Substitutions in an antibody Fv against the SOUL heme-binding protein

The surface covered by this antibody Fv, on the SOUL heme-binding protein from Rhodobacter capsulatus, consisted of a hydrophobic stretch rich in tryptophan and proline, a neighbouring arginine-bearing helix and the N-terminus. All structures and binding outcomes here came from computational prediction, not measurement.

Target: MTIEEPKFTLALKDGAFELRDYAPMVVAEVTVTGDQQAAGRRGFRRLAGYIFGANARREKIAMTAPVTQTPGAGDWLVRFTMPGRLALADLPQPDGADVILRAVPAARLAVWRFSGLTGEAKVAAEMARLMSSLKTRGLVPTGPASIARYDPPWIPWFLRRNEVMCPVAVPA

Starting Fv: VH: EVQLVESGGGLVQPGGSLRLSCAASGFTISKYFMSWVRQAPGKGLEWVSVISKRGSTYYADSVKGRFTISRHNSKNTLYLQMNSLRAEDTAVYYCARVLLPFDVWGQGTTVTVSS VL: DIVMTQSPSFLSASVGDRVTITCRASQGDGRDSLAWYQQKPGKAPKLLIYAVDFLQSGVPSRFSGSGSGTEFTLTISSLQPEDFATYYCQQVDKFSAWTFGQGTKLEIK

This is the structural model for those sequences.
Amino acid sequence: MTIEEPKFTLALKDGAFELRDYAPMVVAEVTVTGDQQAAGRRGFRRLAGYIFGANARREKIAMTAPVTQTPGAGDWLVRFTMPGRLALADLPQPDGADVILRAVPAARLAVWRFSGLTGEAKVAAEMARLMSSLKTRGLVPTGPASIARYDPPWIPWFLRRNEVMCPVAVPA
Amino acid sequence: EVQLVESGGGLVQPGGSLRLSCAASGFTISKYFMSWVRQAPGKGLEWVSVISKRGSTYYADSVKGRFTISRHNSKNTLYLQMNSLRAEDTAVYYCARVLLPFDVWGQGTTVTVSS
Amino acid sequence: DIVMTQSPSFLSASVGDRVTITCRASQGDGRDSLAWYQQKPGKAPKLLIYAVDFLQSGVPSRFSGSGSGTEFTLTISSLQPEDFATYYCQQVDKFSAWTFGQGTKLEIK
Repeated sequence: MTIEEPKFTLALKDGAFELRDYAPMVVAEVTVTGDQQAAGRRGFRRLAGYIFGANARREKIAMTAPVTQTPGAGDWLVRFTMPGRLALADLPQPDGADVILRAVPAARLAVWRFSGLTGEAKVAAEMARLMSSLKTRGLVPTGPASIARYDPPWIPWFLRRNEVMCPVAVPA
Repeated sequence: EVQLVESGGGLVQPGGSLRLSCAASGFTISKYFMSWVRQAPGKGLEWVSVISKRGSTYYADSVKGRFTISRHNSKNTLYLQMNSLRAEDTAVYYCARVLLPFDVWGQGTTVTVSS
Repeated sequence: DIVMTQSPSFLSASVGDRVTITCRASQGDGRDSLAWYQQKPGKAPKLLIYAVDFLQSGVPSRFSGSGSGTEFTLTISSLQPEDFATYYCQQVDKFSAWTFGQGTKLEIK
């Protein structure tokens, strides 16, 4: 078995830039406070607890990639995508009120790929590259950009795969 | 049913070479980070080498330049080519899958470097 | 390099005892990614706990992990005959991929 990633159709690829049409998915998410690094760590651990049995059925759910982190109003939204074979109704209820299960509709995302660490300065630089690329291509953001981390924290930094992602409008 | 089986260990003189193999079943090795970890007699565990999903390779300083990790995807087999062997390379060599991190281990193959 | 130091290096205990093994890292990795492994003589290591306190599938609930930063513990709440083994902690290392502690040998009293 391999670590599952959300399904998408590639609309455009140009170096580190990609435009992807993601299928609908089901997510588990938490909203956490703190700086980027602390929020990412706390969100990961809370959602990892859920998929490893902190739920009403004590059920282990297969880990997927990536883990996404999106800035909110003074907080951060951290998400795990559920395996594609599981519908929202198939998922066990989380043990706490803070983990939310929800369906996410299909979306077009602009993506900028990078490797290594995801410290604040690095992420800001990569997000600036993504936003510059959107401007050059006439693509309109429809929401905030997210950090996508494809490797868990027990993987050495030089092996990690990361992306920054931004939802964009789909042409009529 | 996920399994790793090492082979190729043996007795070799200092300066010699040896190639270890690790046959995987129940999963596809190219979809995971794969690693070698060794254990000298009466000693603890020491990470040796890792190959990434895309084929990038990394080594502990103690073996860098002498050992080469590789894989053959269609045979679902991981390799460790060991050159310029030294007495301190004497160990049981384990193949491991990296997920959590080392969640699957082989039973090991013994390498003895002795005059 | 990060040095992982386990305490004690050797422990003699009886069936039914509560056992605590400590692992201290010379530097934290900022992510609390510590793992624990069990190894019986002549056998490969077996993953027990990952990410400080998550139990690997098939590991009995008498095993637990805790800690943060640079200090971590493995606890066996009621020692069983099959628990006599050597235990290793392990962490990601920014200068090397991974580093193991020196091990703690747990023997029957």

Binder residues carry H: or L: for the heavy or light chain, and target residues have no prefix. Numbering is sequential along each chain.

Trial 1 introduced H:Y58D and L:D32E, and binding was expected to decrease relative to the start. H:Tyr58 had lain against Phe158 and Leu159, whereas aspartate reached only Phe158. L:Glu32 gained a salt bridge to Arg45, and H:Arg54 one to Asp151, but these may not have repaid the cost of putting a charge beside hydrophobic residues.

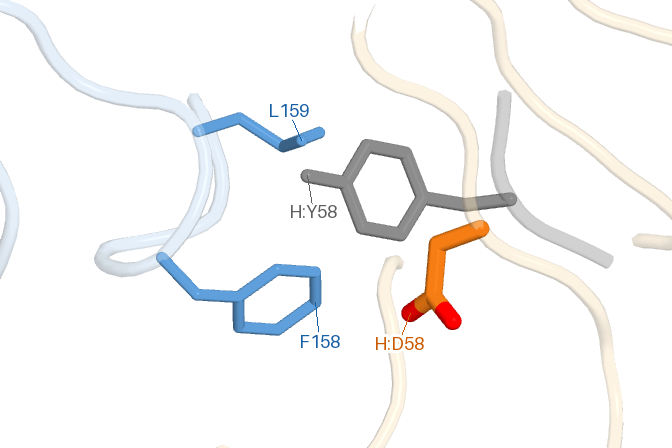
H:Y58D beside Phe158 and Leu159, with the old side chain gray, the new one orange and target residues blue. Each close-up shows one of several predicted models, with close polar atoms joined by dashes; the description keeps to bonds found in a majority of the models.

When L:A97F and L:W98S were applied in trial 2, predicted binding weakened sharply. Both original residues had touched Pro156, and L:Trp98 had hydrogen-bonded to the Trp154 backbone. The variant could not be placed reliably, so losing the indole and crowding by phenylalanine were only possible explanations.

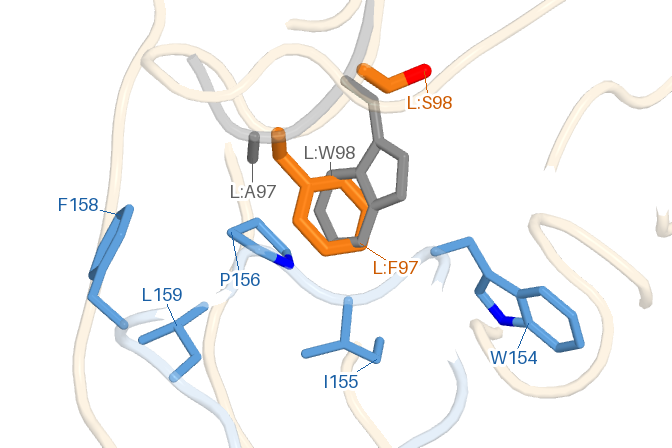
L:A97F and L:W98S near Trp154, Pro156 and Phe158.

The computed verdict on trial 3, L:V52L with L:V92P, was improved binding, and both were carried forward. L:Pro92 met Trp154 and Pro156 just as valine had, and L:Leu52 still only grazed Arg45. Nearby, L:Asp29 and L:Asp32 gained salt bridges to Arg41. Proline may have stiffened its loop favorably, though neither substitution was tested alone.

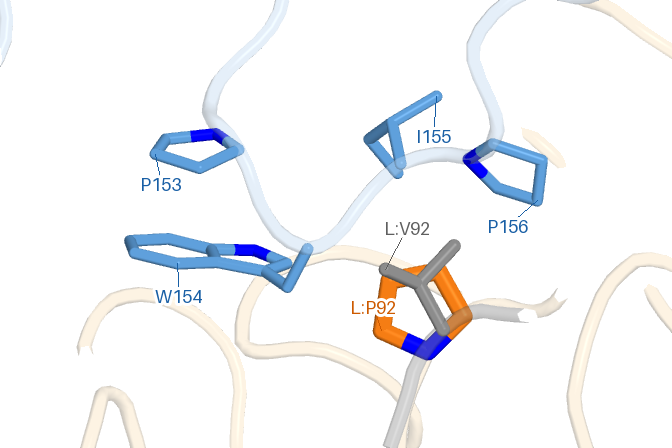
L:V92P beside target residues Pro153 to Pro156.

With L:F54V, L:P92M, L:D93L and L:A97I in trial 4, binding was expected to fall far below the best design so far. No dependable complex emerged. L:Phe54 had covered Arg45, Ala48, Gly49 and Phe52, a helix face that valine would probably struggle to span, but the other substitutions could also have hurt.

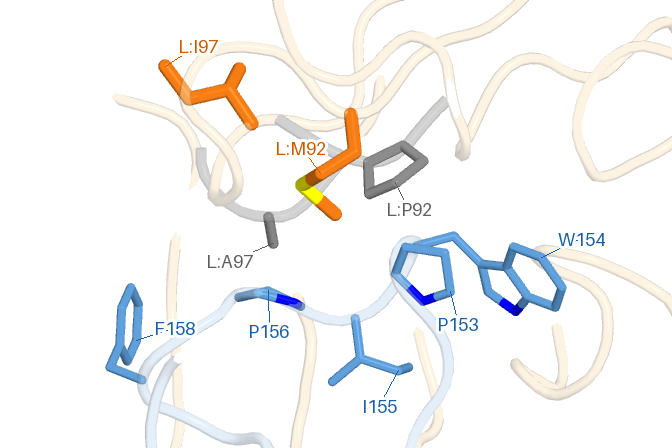
L:P92M and L:A97I near Trp154, Pro156 and Phe158.

Trial 5 applied H:L99M, L:Y50K, L:P92M and L:A97S, and modelled binding weakened greatly. H:Met99 lost leucine's contact with Met63, and L:Lys50 set a charged side chain against Phe52 where an aromatic ring had been, plausibly a poor exchange. Although L:Met92 additionally reached Ile155, the L:Asp29 salt bridge and the backbone hydrogen bond from L:Leu55 to Lys60 disappeared.

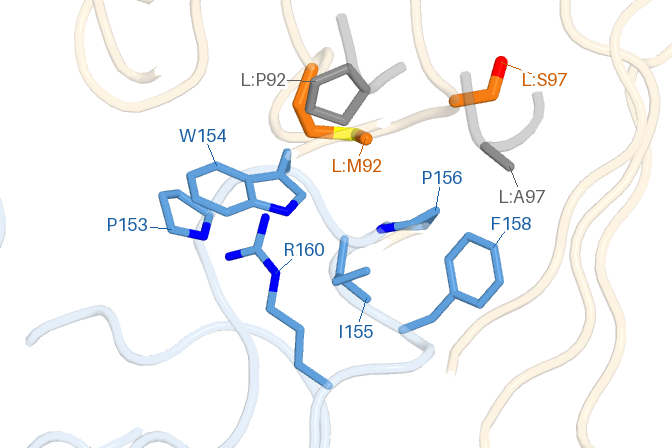
L:P92M and L:A97S near Trp154, Ile155, Pro156 and Phe158.

For H:P101G and L:P92V in trial 6, the verdict was reduced predicted binding. Glycine gave up most of the contact H:Pro101 had made with Trp154, while L:Val92 kept proline's partners. The L:Asp29 salt bridge and the bond to Lys60 were again lost. Removing both prolines may have loosened the loops around Trp154.

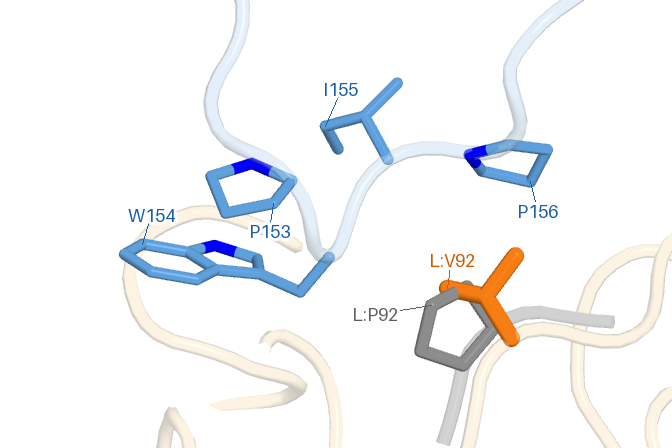
L:P92V beside target residues Pro153 to Pro156.

Once H:L99Y, H:L100G, L:D32L and L:F54L were made in trial 7, binding was expected to drop steeply. The model gave no trustworthy arrangement to inspect. Leucine could not have kept the salt bridges from L:Asp32 to Arg41 and Arg45, and the L:Phe54 ring was removed again, so there were several likely culprits.

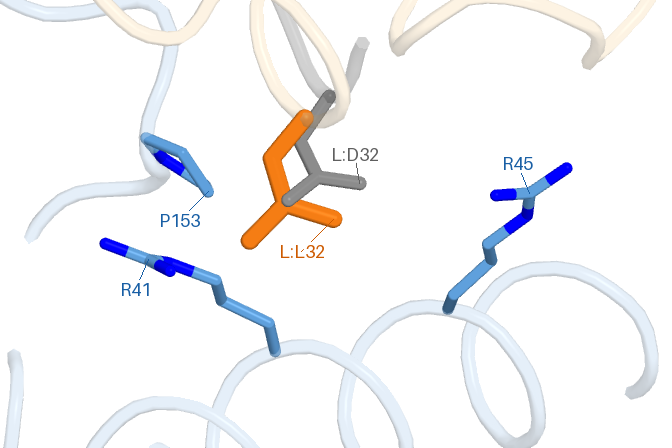
L:D32L with Arg41, Arg45 and Pro153.

When trial 8 applied H:Y58H, L:G30N, L:D32N and L:D93S, predicted binding strengthened, and this became the best design so far. L:Asn32 exchanged aspartate's salt bridges for hydrogen bonds to Arg45 and the Arg41 backbone, and also reached Phe44. H:His58 kept both Phe158 and Leu159, while L:Asn30 and L:Ser93 made little or no contact. A neutral amide thus appeared to suit the helix, although the gain belonged to the whole set.

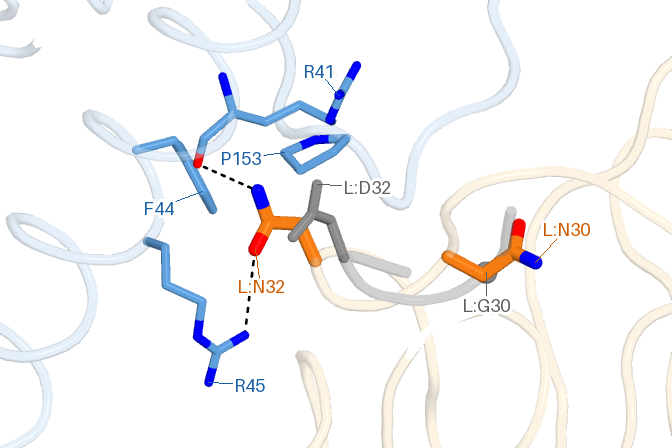
L:D32N and L:G30N near Arg41, Phe44, Arg45 and Pro153.

The verdict on trial 9, H:S56Q with H:L99F, was essentially unchanged predicted binding, and the pair was not kept. H:Phe99 added Met63 to leucine's contact with Ile3 and preserved the backbone hydrogen bond to Trp154. H:Gln56 merely brushed Phe158 and Leu159. The extra hydrophobic contact brought no clear benefit.

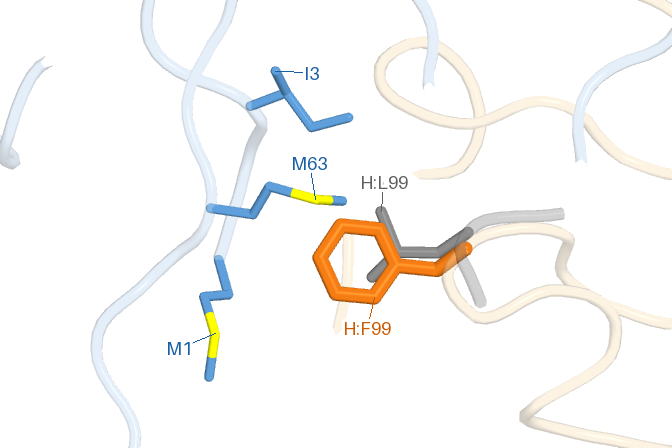
H:L99F with Met1, Ile3 and Met63.

Trial 10 combined H:R54K, H:P101M, L:R31W and L:L55I, and binding was expected to decrease greatly. L:Trp31 spread over Gly40, Arg41, Phe44 and Pro153 but lost arginine's backbone hydrogen bond to Arg45, and L:Asn32 lost its hydrogen bonds too. The bulky ring may have displaced its neighbour. H:Lys54 sat near the like charges of Arg113 and Arg161, while the other two positions kept their contacts.

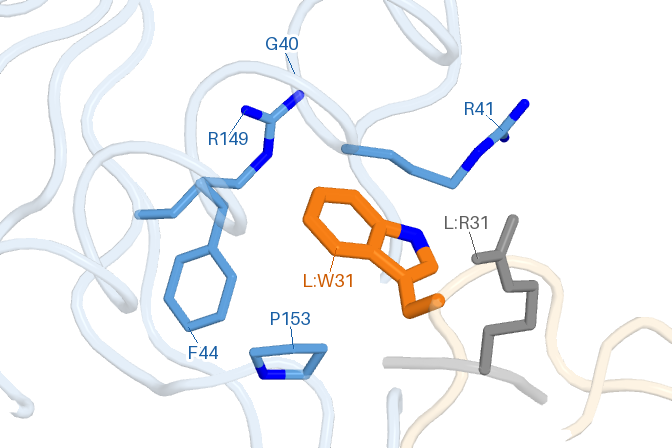
L:R31W near Gly40, Arg41, Phe44 and Pro153, with the old binder laid onto the new pose.

With H:Y32N, H:S56Q, H:L99F and L:D53S applied in trial 11, modelled binding strengthened, and all were carried forward. H:Asn32 kept tyrosine's hydrogen bond to the Met1 backbone but let go of Thr2, and H:Phe99 and H:Arg97 now touched Met1. L:Ser53 replaced a salt bridge to Arg45 with a hydrogen bond. Since H:S56Q and H:L99F had been neutral in trial 9, the gain required H:Y32N, L:D53S or both. Perhaps the smaller asparagine let Met1 settle against the phenylalanine.

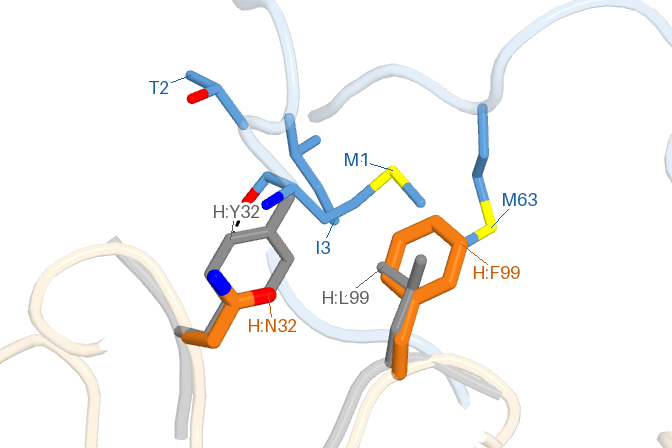
H:L99F and H:Y32N with Met1, Thr2, Ile3 and Met63.

For trial 12, with H:F33Y, H:K53P, H:Q56N and L:F95H, the computed verdict was about the same binding, so nothing was adopted. H:Tyr33 retained Ile155 and Leu159 and added hydrogen bonds to Asp151 and the Leu159 backbone. Such bonds may only have replaced ones made with water. The other positions had scant contact before or after.

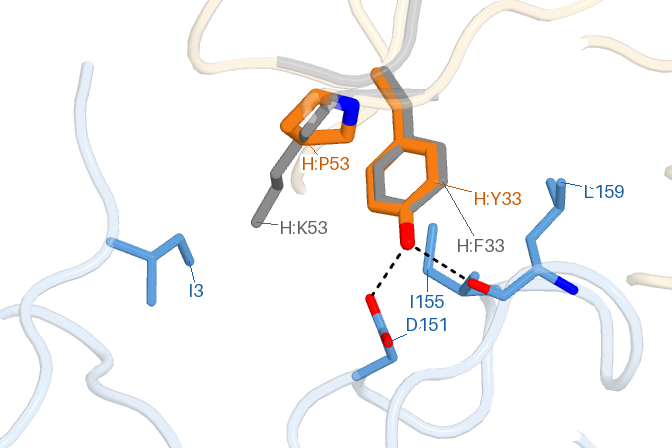
H:F33Y and H:K53P near Ile3, Asp151, Ile155 and Leu159.

After H:F33V and H:L100M in trial 13, binding was expected to stay level with the best design so far, which remained in place. H:Val33 lost Ile155 and most contact with Leu159, whereas H:Met100 reached Phe52 and engaged Trp154 more fully than leucine had. The loss and gain may have cancelled.

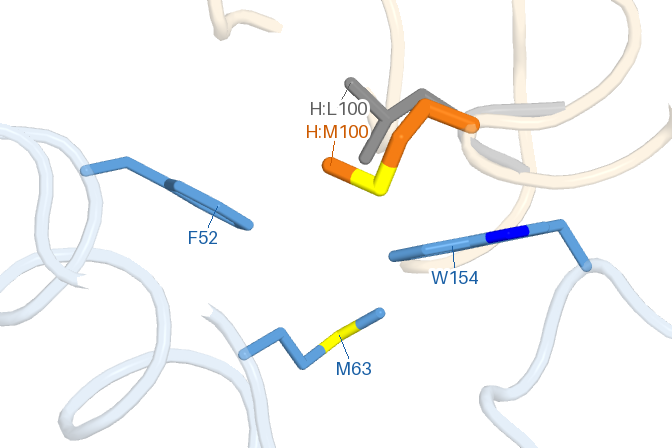
H:L100M with Phe52, Met63 and Trp154.

When L:D29L and L:L52N were applied in trial 14, predicted binding weakened. L:Leu29 lost the salt bridge to Arg41 and found no other partner, and L:Asn52 drew back from Arg45, against which leucine had rested. Arginine offers both a charged tip and a nonpolar stem, and this pair seemed to give up a match to each.

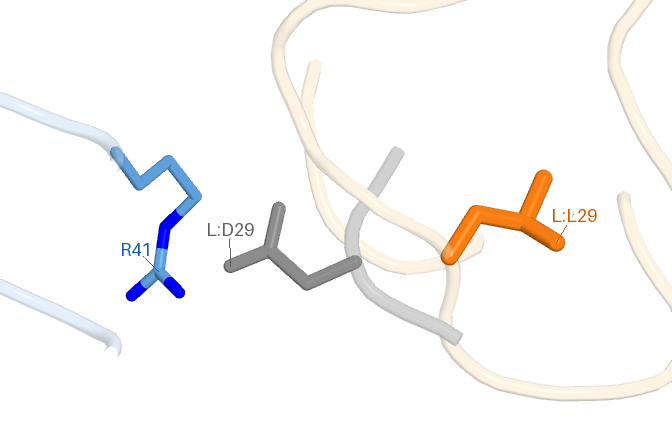
L:D29L beside Arg41.

The verdict on H:S52R, H:L100V, L:L52F and L:L55V in trial 15 was greatly reduced predicted binding. H:Arg52 gained a hydrogen bond to the Leu159 backbone, H:Val100 met Trp154 and L:Phe52 stayed on Arg45. However, L:Val55 lost the bond to Lys60, and heavy-chain packing against Met1 and Met63 thinned. This suggested a wider shift of the Fv, whose cause the contacts did not reveal.

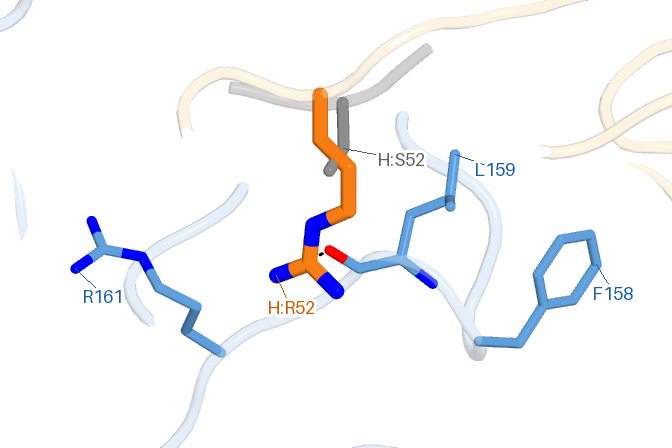
H:S52R near Phe158, Leu159 and Arg161.

Trial 16 made H:Q56N, H:F99L, H:P101G and L:R31P, and binding was expected to remain about level, so the set was not kept. H:Leu99 lost Met1 and Met63, H:Gly101 hardly reached Trp154, and L:Pro31 lost the backbone bond to Arg45. A new salt bridge from H:Arg54 to Asp151 may have compensated, but the contacts did not fully explain this tolerance.

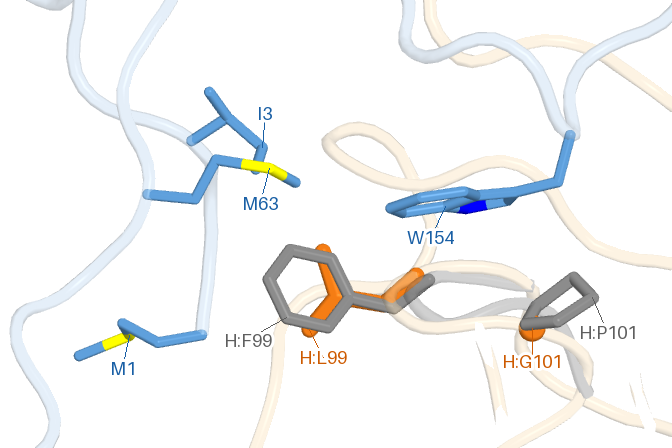
H:F99L and H:P101G with Met1, Ile3, Met63 and Trp154.

The best design overall came from trial 11 and was predicted to bind far better than the start. It carried H:Y32N, H:S56Q, H:Y58H, H:L99F, L:G30N, L:D32N, L:V52L, L:D53S, L:V92P and L:D93S.

Final Fv: VH: EVQLVESGGGLVQPGGSLRLSCAASGFTISKNFMSWVRQAPGKGLEWVSVISKRGQTHYADSVKGRFTISRHNSKNTLYLQMNSLRAEDTAVYYCARVFLPFDVWGQGTTVTVSS VL: DIVMTQSPSFLSASVGDRVTITCRASQGDNRNSLAWYQQKPGKAPKLLIYALSFLQSGVPSRFSGSGSGTEFTLTISSLQPEDFATYYCQQPSKFSAWTFGQGTKLEIK

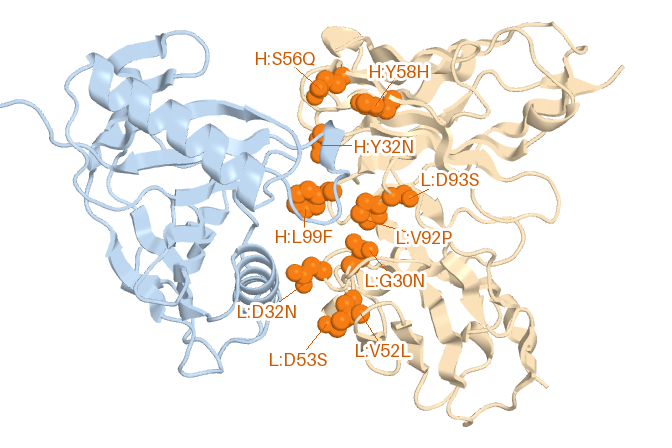
The whole final complex, with the target pale blue, the binder pale orange and side chains that differ from the start as orange spheres.

Taken together, the predictions favored a largely nonpolar cradle for the stretch from Trp154 to Leu159. L:Pro92 and L:Trp98 held Trp154 and Pro156, a ring such as H:His58 covered Phe158 and Leu159, and H:Phe99 linked Trp154 to the N-terminus alongside a small polar H:Asn32. On the helix, they favored aromatic L:Tyr50 and L:Phe54 against Phe52, acidic L:Asp29 at Arg41, nonpolar L:Leu52 along Arg45, and neutral hydrogen-bonding side chains at L:Asn32 and L:Ser53. H:Phe33 and H:Pro101 were replaceable in some combinations.

The predictions disfavored sets that put charge against the hydrophobic patches, removed the rings of L:Phe54 or L:Trp98, added bulk at L:Arg31 or L:Ala97, or lost the backbone bond from L:Leu55 to Lys60. Because substitutions always came in groups, these preferences remained inferences, but new contacts generally failed to improve predicted binding when established ones around the helix were sacrificed.